The surface of the DUF1617 family protein covered by the starting nanobody was largely helical, with hydrophobic side chains lying among polar and charged ones. All structures and effects on binding described here came from computation and are best read as plausible estimates, since none was measured.

Target sequence: MKKQLKNSEMVVMVQNLRPLLQLRNKIGYIAARNFRMLSTALTEYEAFKHDLINKYGEPDKDESGNETGTISIKVGSPNFKAFCDELAPFNEMEHEVELMTAKYEDTIGCLSGEEILLLDWMLED

Starting nanobody: QLQLVESGGGLVQAGGSMRLSCAASRNIANAIMGWHRQAPGKQRELVAKILASYTYYADSVKGRFTISRDNTKNTVYLQMNSLKVEDTAVYYCAARELFLETDYWGQGTQVTVSS

A model of the two together, with the target as the first chain:
């Protein structure tokens, strides 16, 4: 199934798939394939986001004042607003992604009701 | 399972150059690839990382080291120029696939810079 998806939508979809990657059944298989397809489609978007974090962020430091090797942006800071503003138009960019579907009946006893609602985009009759 | 194998280390004189390679066992196009190093008696530190075409360098190596990737060979490189004695360390290749929490590490390759 081919879908036109925004980067912002795919990030949420990938996040909702992660708990399913532990399943040792048909749903886990389909989740893993869709996870790979979405994460591959997101590669350039995530690379751009990491570059913006490097631009607007500051090196993290441990309790001794030593750099930990990570960079973050303080939420609520002017740099966080600038980061969000610069990223926003890329959140709306769309990509065509080919996804695998599963049947709703295959989720019974496997997924919670909330998981079924969150994963409706990959489920069919 | 993603496996990483470093190569290219050895002995080099200060001011010299060396290129490290990291071969991955499968496709790395959607992974954050990186080089870390650990000098004797020090903690492991990030040297450089790359995702797609975007790169990051530690201040200590900026302008001297270049990270690059060849996705057709599943290989990441670290070109090290103007080497200093303080660059002496074991260099490790690292990988993290996007949206996953697992880090993969190579075994390391020794780089020794003599004065």
């Amino acid at each position: 199934m081919k879908k036109q998806l925004k980067n912002s939508e795919m990030v949420v979809m990938v996040q909702n798939l992660r708990p399913l990657l532990q399943l040792r059944n048909k749903i886990g298989y389909i989740a893993a394939r869709n996870f790979r397809m979405l994460s591959t489609a997101l590669t350039e978007y995530e690379a751009f986001k990491h570059d913006l974090i490097n631009k607007y962020g500051e090196p993290d430091k441990d309790e001794s004042g030593n750099e930990t090797g990570t960079i973050s942006i303080k939420v609520g800071s002017p740099n966080f607003k600038a980061f969000c503003d610069e990223l926003a138009p890329f959140n709306e960019m769309e990509h065509e992604v080919e996804l695998m579907t599963a049947k709703y009946e295959d989720t019974i006893g496997c997924l919670s009701g909330e998981e079924i609602l969150l994963l409706d985009w990959m489920l069919e009759d | 399972q993603l496996q990483l194998v470093e190569s290219g280390g050895g002995l080099v004189q200060a001011g010299g150059s060396m290129r490290l390679s990291c071969a991955a066992s499968r496709n790395i196009a959607n992974a954050i690839m990186g080089w870390h190093r650990q000098a004797p008696g020090k903690q492991r530190e990030l040297v450089a990382k790359i995702l797609a075409s975007y790169t990051y360098y530690a201040d200590s190596v900026k302008g001297r080291f270049t990270i690059s990737r060849d996705n057709t060979k599943n290989t990441v490189y670290l070109q090290m120029n103007s080497l200093k004695v303080e660059d002496t360390a074991v260099y490790y290749c690292a990988a993290r696939e996007l949206f996953l929490e697992t880090d993969y590490w190579g075994q390391g390759t020794q780089v020794t810079v003599s004065s």

Residues are numbered sequentially along each chain, without an antibody numbering scheme. All three of the binder's complementarity-determining regions (CDRs) met the target: CDR1 near Ser39 and His50, CDR2 around Ala47 and Asn54, and CDR3 around Phe35. Each variant introduced substitutions into the best design so far and was compared with it.

## Variant 1

The predicted outcome of p.Ala29Gly in CDR1 with p.Glu97Asp in CDR3 was a large loss of binding relative to the starting design. Ala29 had grazed target Thr43, and Glu97 had formed a salt bridge with target Arg36. The variant could not be placed reliably, and the two effects could not be separated.

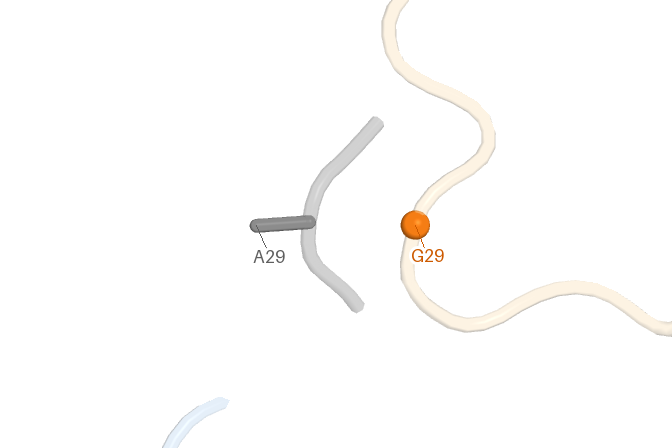
The p.Ala29Gly site, with old side chains gray and new ones orange; target residues, blue in other close-ups, are too distant to appear. Dashes in these pictures mark polar contacts in a single prediction; a bond that most other predictions lack is treated as absent in the text.

## Variant 2

In CDR2, p.Leu51Phe greatly reduced predicted binding. Leucine had rested against target Glu46 and Ala47, whereas phenylalanine gave no credible complex. The larger, rigid ring may not have fitted against the helix.

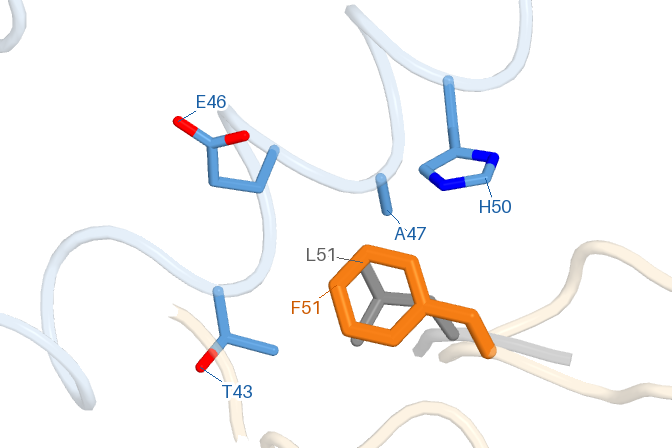
Binder p.Leu51Phe beside target Thr43, Glu46, Ala47 and His50.

## Variant 3

The CDR3 substitution p.Leu98Ser was predicted to make a much poorer binder. Leucine had lain against target Thr43 and Glu46, and serine left the binding mode uncertain, probably because a small polar group could not replace that packing.

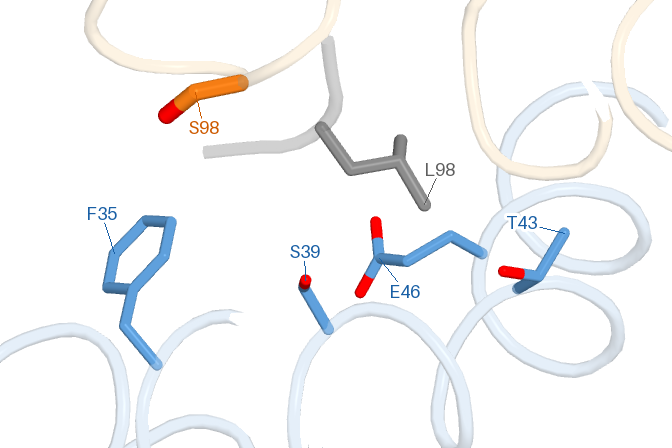
Binder p.Leu98Ser, overlaid on the earlier pose, with target Phe35, Ser39, Thr43 and Glu46.

## Variant 4

Modelled binding under p.Ile32Val in CDR1 and p.Tyr54Asn in CDR2 was preserved, but the pair was not retained. Valine scarcely reached target His50, which isoleucine had contacted well. Asn54 kept tyrosine's contacts with target Ala47 and Asp51, exchanged Phe48 for His50, and hydrogen-bonded to Asp51. Binder Asp59 also approached the similarly charged target Glu67, so gains and losses may have cancelled.

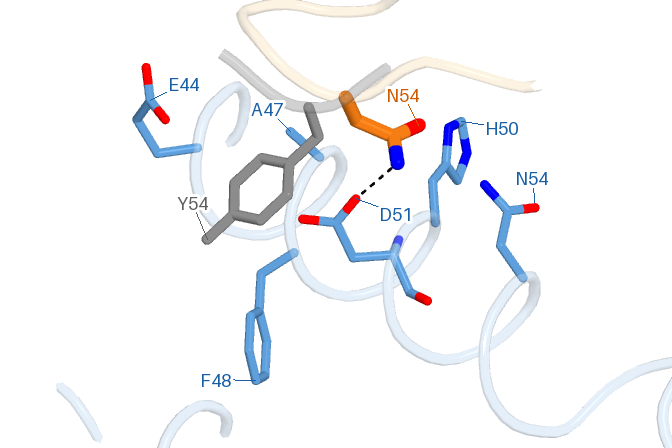
Binder p.Tyr54Asn among target Ala47, Phe48, His50 and Asp51.

## Variant 5

Introducing p.Phe99Arg into CDR3 was expected to make binding far weaker. Phenylalanine had nestled among target Val14, Phe35, Ser39, Leu42 and Glu46, with a backbone hydrogen bond to Arg18. Arginine yielded no dependable placement, plausibly because burying a charge in this largely hydrophobic pocket was costly.

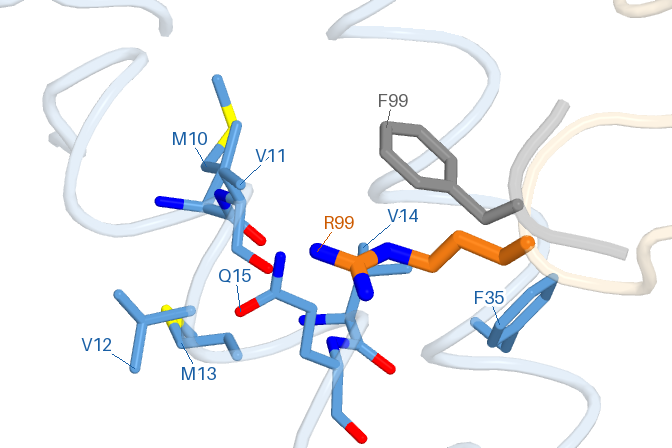
Binder p.Phe99Arg, overlaid on the earlier pose, near target Met10 to Gln15 and Phe35.

## Variant 6

The computed result of p.Glu101Asn in CDR3 was a large loss. Glutamate had formed a salt bridge with target Arg18, and no reliable complex emerged with asparagine. The new side chain was both shorter and neutral, so this variant could not distinguish reach from charge.

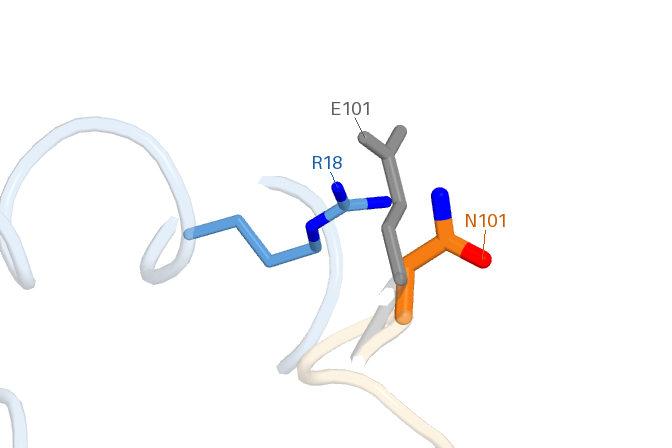
Binder p.Glu101Asn, overlaid on the earlier pose, with target Arg18.

## Variant 7

In CDR2, p.Tyr54Ile improved predicted binding and was carried forward. Isoleucine kept the contacts with target Ala47 and Asp51 while giving up Phe48. A compact hydrophobic group may have suited this helix face, although the contacts alone did not explain the gain.

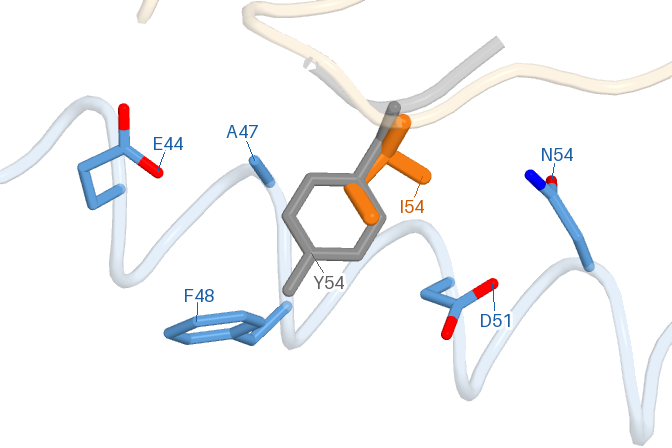
Binder p.Tyr54Ile beside target Ala47, Phe48 and Asp51.

## Variant 8

The CDR3 substitution p.Glu97Tyr was predicted to make a better binder and was retained. In the best design so far, Glu97 had already lost its initial salt bridge, and tyrosine likewise made no persistent target contact. No direct interaction accounted for the improvement.

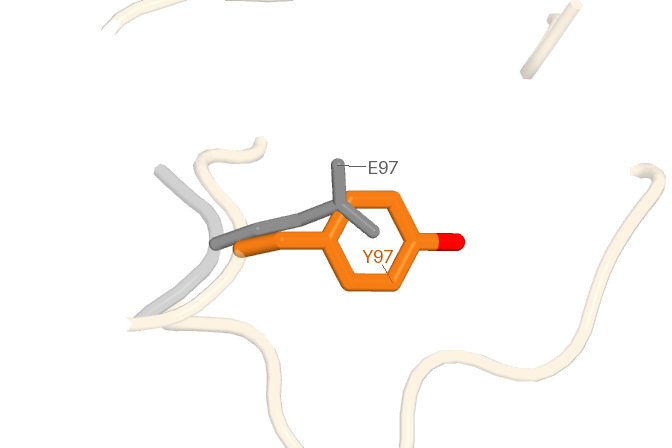
Binder p.Glu97Tyr, with no target residue near enough to be drawn.

## Variant 9

Modelled binding under p.Asn30Thr in CDR1 and p.Thr102Asp in CDR3 was improved, and both were kept. Position 30 exchanged a hydrogen bond to target Ser39 for packing against Ser39 and Thr40, while position 102 had no lasting contact before or after.

Elsewhere, the binder engaged a target loop: framework Glu45 met target Asn66, framework Leu46 formed a backbone-to-backbone hydrogen bond with target Glu67, and binder Tyr56 settled against that same glutamate. This wider interface may have explained the gain, which could not be assigned to either substitution.

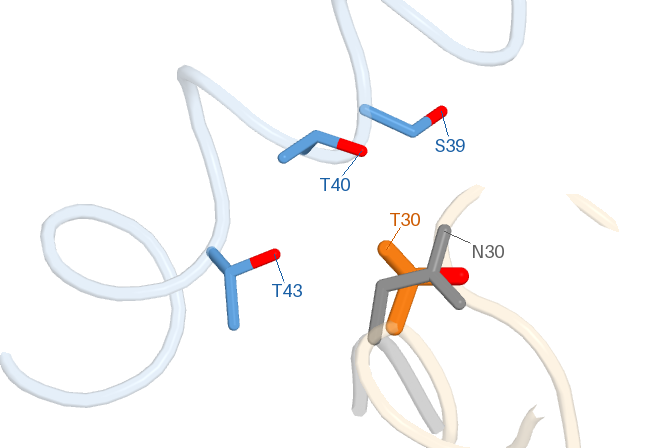
Binder p.Asn30Thr beside target Ser39, Thr40 and Thr43.

## Variant 10

Introducing p.Thr30Leu into CDR1 was expected to weaken binding severely. Leucine still met target Ser39 and Thr40, but binder Lys49 lost its hydrogen bond to the target Gly69 backbone, and binder Tyr56 and Ala58 lost their packing against target Glu67. The extra bulk may have tilted the nanobody away from the loop.

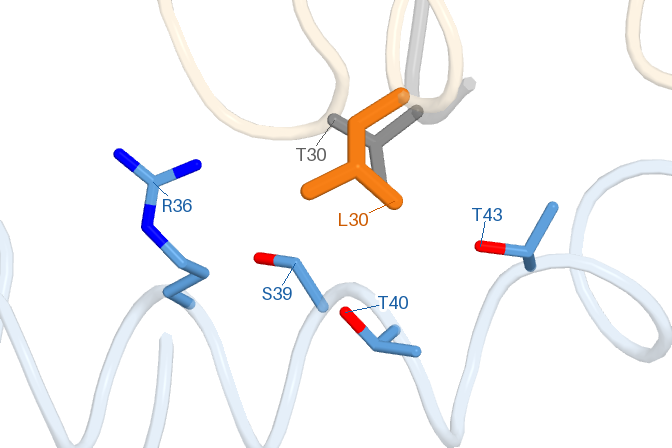
Binder p.Thr30Leu with target Arg36, Ser39, Thr40 and Thr43.

## Variant 11

For p.Phe99Ile in CDR3, the predicted outcome was a large loss. With isoleucine replacing the ring held among target Val14, Phe35 and Leu42, no convincing complex was found. Hydrophobicity alone seemed insufficient, suggesting that the pocket favored phenylalanine's size and flat shape.

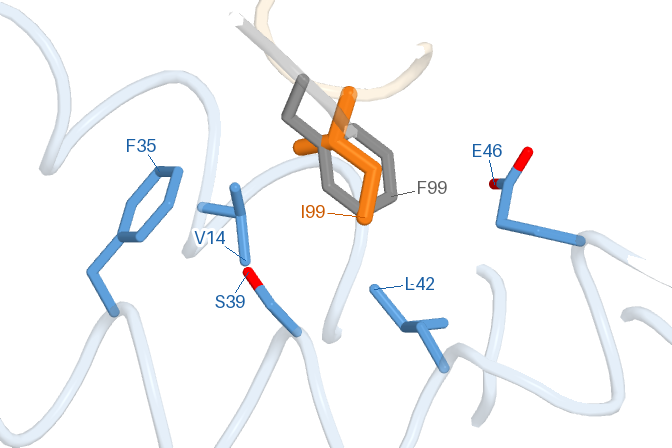
Binder p.Phe99Ile among target Val14, Phe35, Ser39, Leu42 and Glu46.

## Variant 12

Together, p.Ala29Ser in CDR1 and p.Ile54Tyr in CDR2 reduced computed binding. Position 29 still brushed target Thr43, and position 54 still met target Ala47 and Asp51. However, binder Glu45 and Leu46 lost loop interactions, and binder Leu51 parted from target His50. The decline agreed with the earlier preference for Ile54, although serine may have contributed.

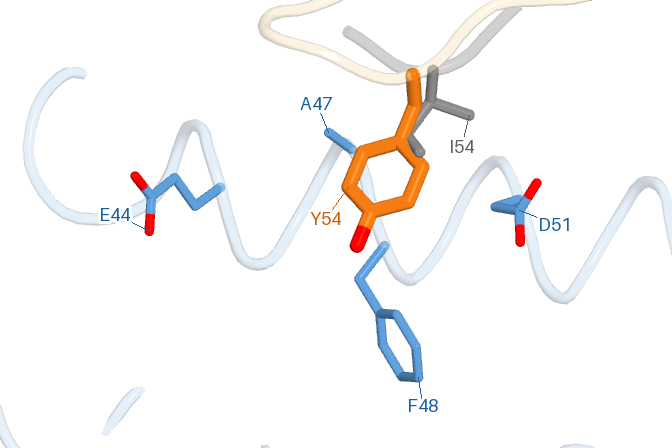
Binder p.Ile54Tyr beside target Glu44, Ala47, Phe48 and Asp51.

## Variant 13

The CDR2 substitution p.Tyr56Phe was predicted to make a far worse binder. Tyrosine had contacted target Asn54, Glu67 and Ile71 and hydrogen-bonded to Glu67; phenylalanine kept only Asn54. Loop interactions through binder Glu45, Leu46 and Lys49 also disappeared, suggesting that the hydroxyl helped secure this whole region.

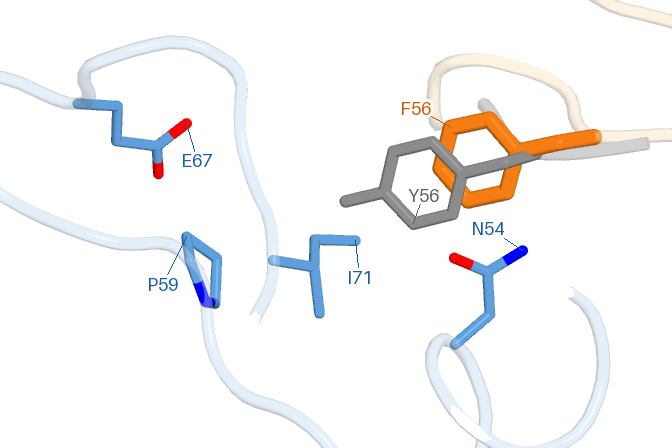
Binder p.Tyr56Phe with target Asn54, Pro59, Glu67 and Ile71.

## Variant 14

Modelled binding under p.Glu101Gln in CDR3 was essentially unchanged, and glutamate was kept. Packing and a salt bridge with target Arg18 gave way to a glancing contact. The charge therefore seemed dispensable here, and the earlier loss with asparagine may have reflected its shorter length, although the background differed.

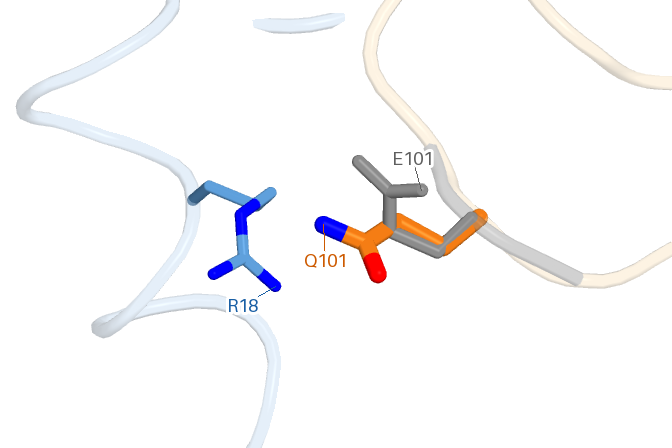
Binder p.Glu101Gln beside target Arg18.

## Variant 15

Combining p.Lys49Val in CDR2 with p.Glu101Gln in CDR3 was expected to make binding far weaker. The original residues had engaged target Gly69 and Arg18, respectively, and the variant could not be positioned with confidence. Because glutamine alone had been tolerated, the result implicated valine, whose side chain could not replace lysine's hydrogen bond to the target backbone.

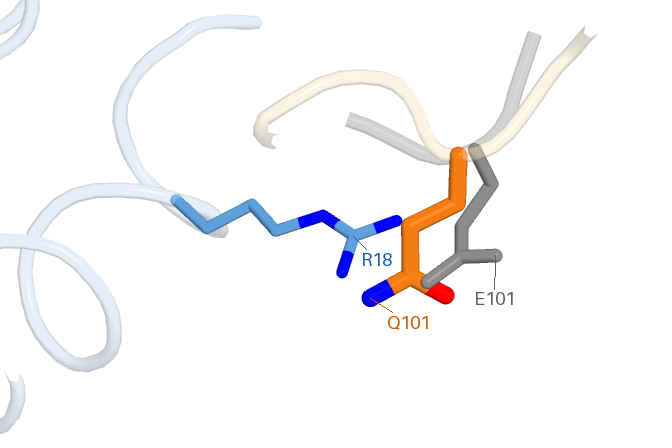
Binder p.Glu101Gln, with the variant overlaid on the earlier pose, near target Arg18.

## Variant 16

The computed result of p.Ala58Lys in CDR2 was a loss. Alanine had sat against target Glu67, which lysine only skimmed despite its complementary charge. Binder Glu45, Leu46 and Lys49 also lost loop interactions, perhaps because the long side chain prevented a close approach.

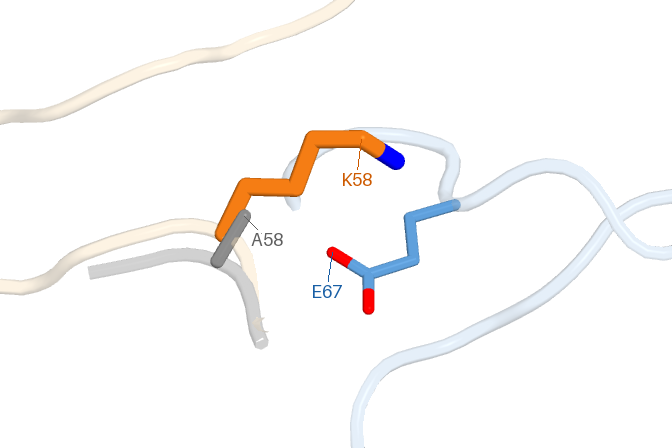
Binder p.Ala58Lys beside target Glu67.

## Variant 17

In CDR2, p.Ile54Phe with p.Tyr56Trp sharply reduced predicted binding. Phe54 added target Phe48 to the existing contacts, but Trp56 lost target Glu67 and hardly reached Asn54 and Ile71. Binder Ile32 left target His50, and binder Glu45 and Leu46 lost loop interactions. Removal of the tyrosine hydroxyl was a plausible cause, although neither substitution was tested alone.

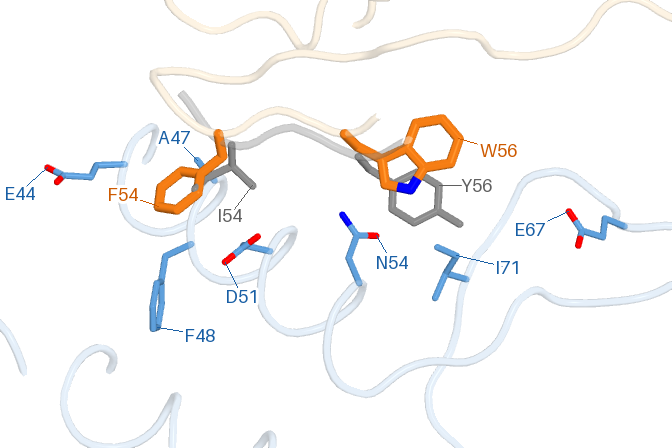
Binder p.Ile54Phe and p.Tyr56Trp with target Phe48, Asp51, Asn54, Glu67 and Ile71.

## Variant 18

The CDR3 pair p.Leu98Ala and p.Leu100Ile was predicted to make a much weaker binder. Leu98 had covered target Thr43 and Glu46, and Leu100 had leaned on target Phe35; the variant had no well-defined placement. Shortening Leu98 echoed the serine result, but altered branching at position 100 may also have mattered.

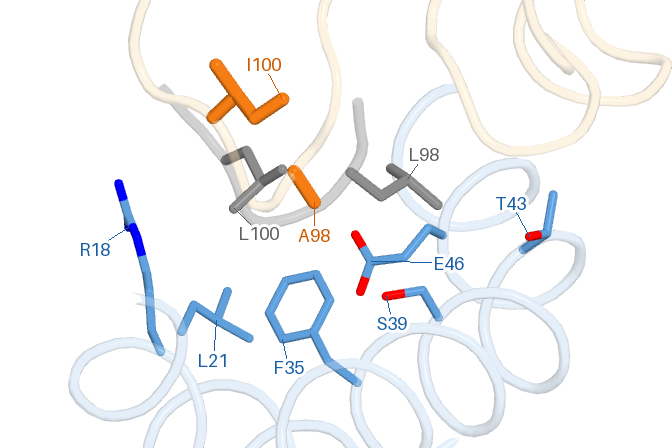
Binder p.Leu98Ala and p.Leu100Ile, overlaid on the earlier pose, with target Leu21, Phe35, Thr43 and Glu46.

## Variant 19

Modelled binding under p.Ala58Val in CDR2 was maintained, and alanine was kept. Valine still rested against target Glu67, although binder Asp59 lost a backbone hydrogen bond to that residue. The position apparently tolerated a modest increase in size.

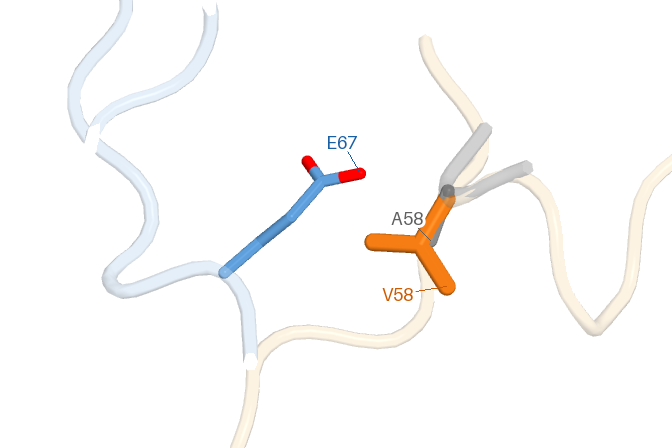
Binder p.Ala58Val beside target Glu67.

## The final design and the target's preferences

The best design overall was variant 9, carrying p.Asn30Thr, p.Tyr54Ile, p.Glu97Tyr and p.Thr102Asp. It had a confidently modelled interface and was predicted to bind far better than the starting nanobody.

Final sequence: QLQLVESGGGLVQAGGSMRLSCAASRNIATAIMGWHRQAPGKQRELVAKILASITYYADSVKGRFTISRDNTKNTVYLQMNSLKVEDTAVYYCAARYLFLEDDYWGQGTQVTVSS

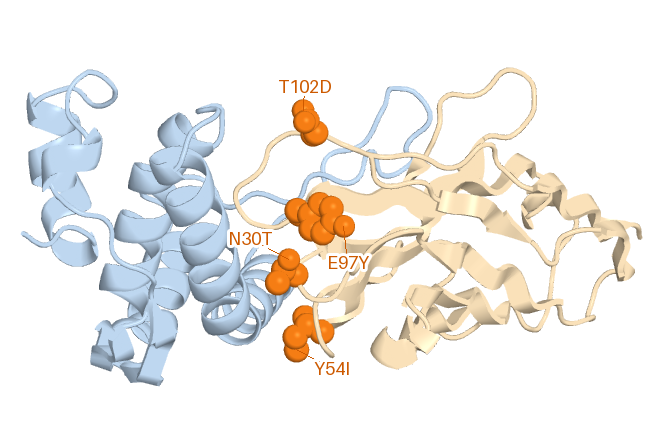
The final complex, with the target pale blue, the binder pale orange and side chains differing from the start as orange spheres.

On the target's helices, the predictions favored closely fitted hydrophobic binder residues: aromatic Phe99 in the pocket, leucines at 51 and 98, and compact Ile54. Threonine was preferred to leucine at 30, and either glutamate or glutamine served at 101. Tyr97 helped without an evident contact, while the contributions of Leu100 and Asp102 were never isolated.

At the target loop around Glu67, the predictions favored hydrogen bonds from binder Lys49 and Tyr56, with a small residue at 58 and the framework lying close by. They argued against placing a charge or a smaller aliphatic group at 99, shortening 98 or 101, adding substantial bulk at 30, 51 or 58, and removing the hydrogen-bonding groups at 49 or 56.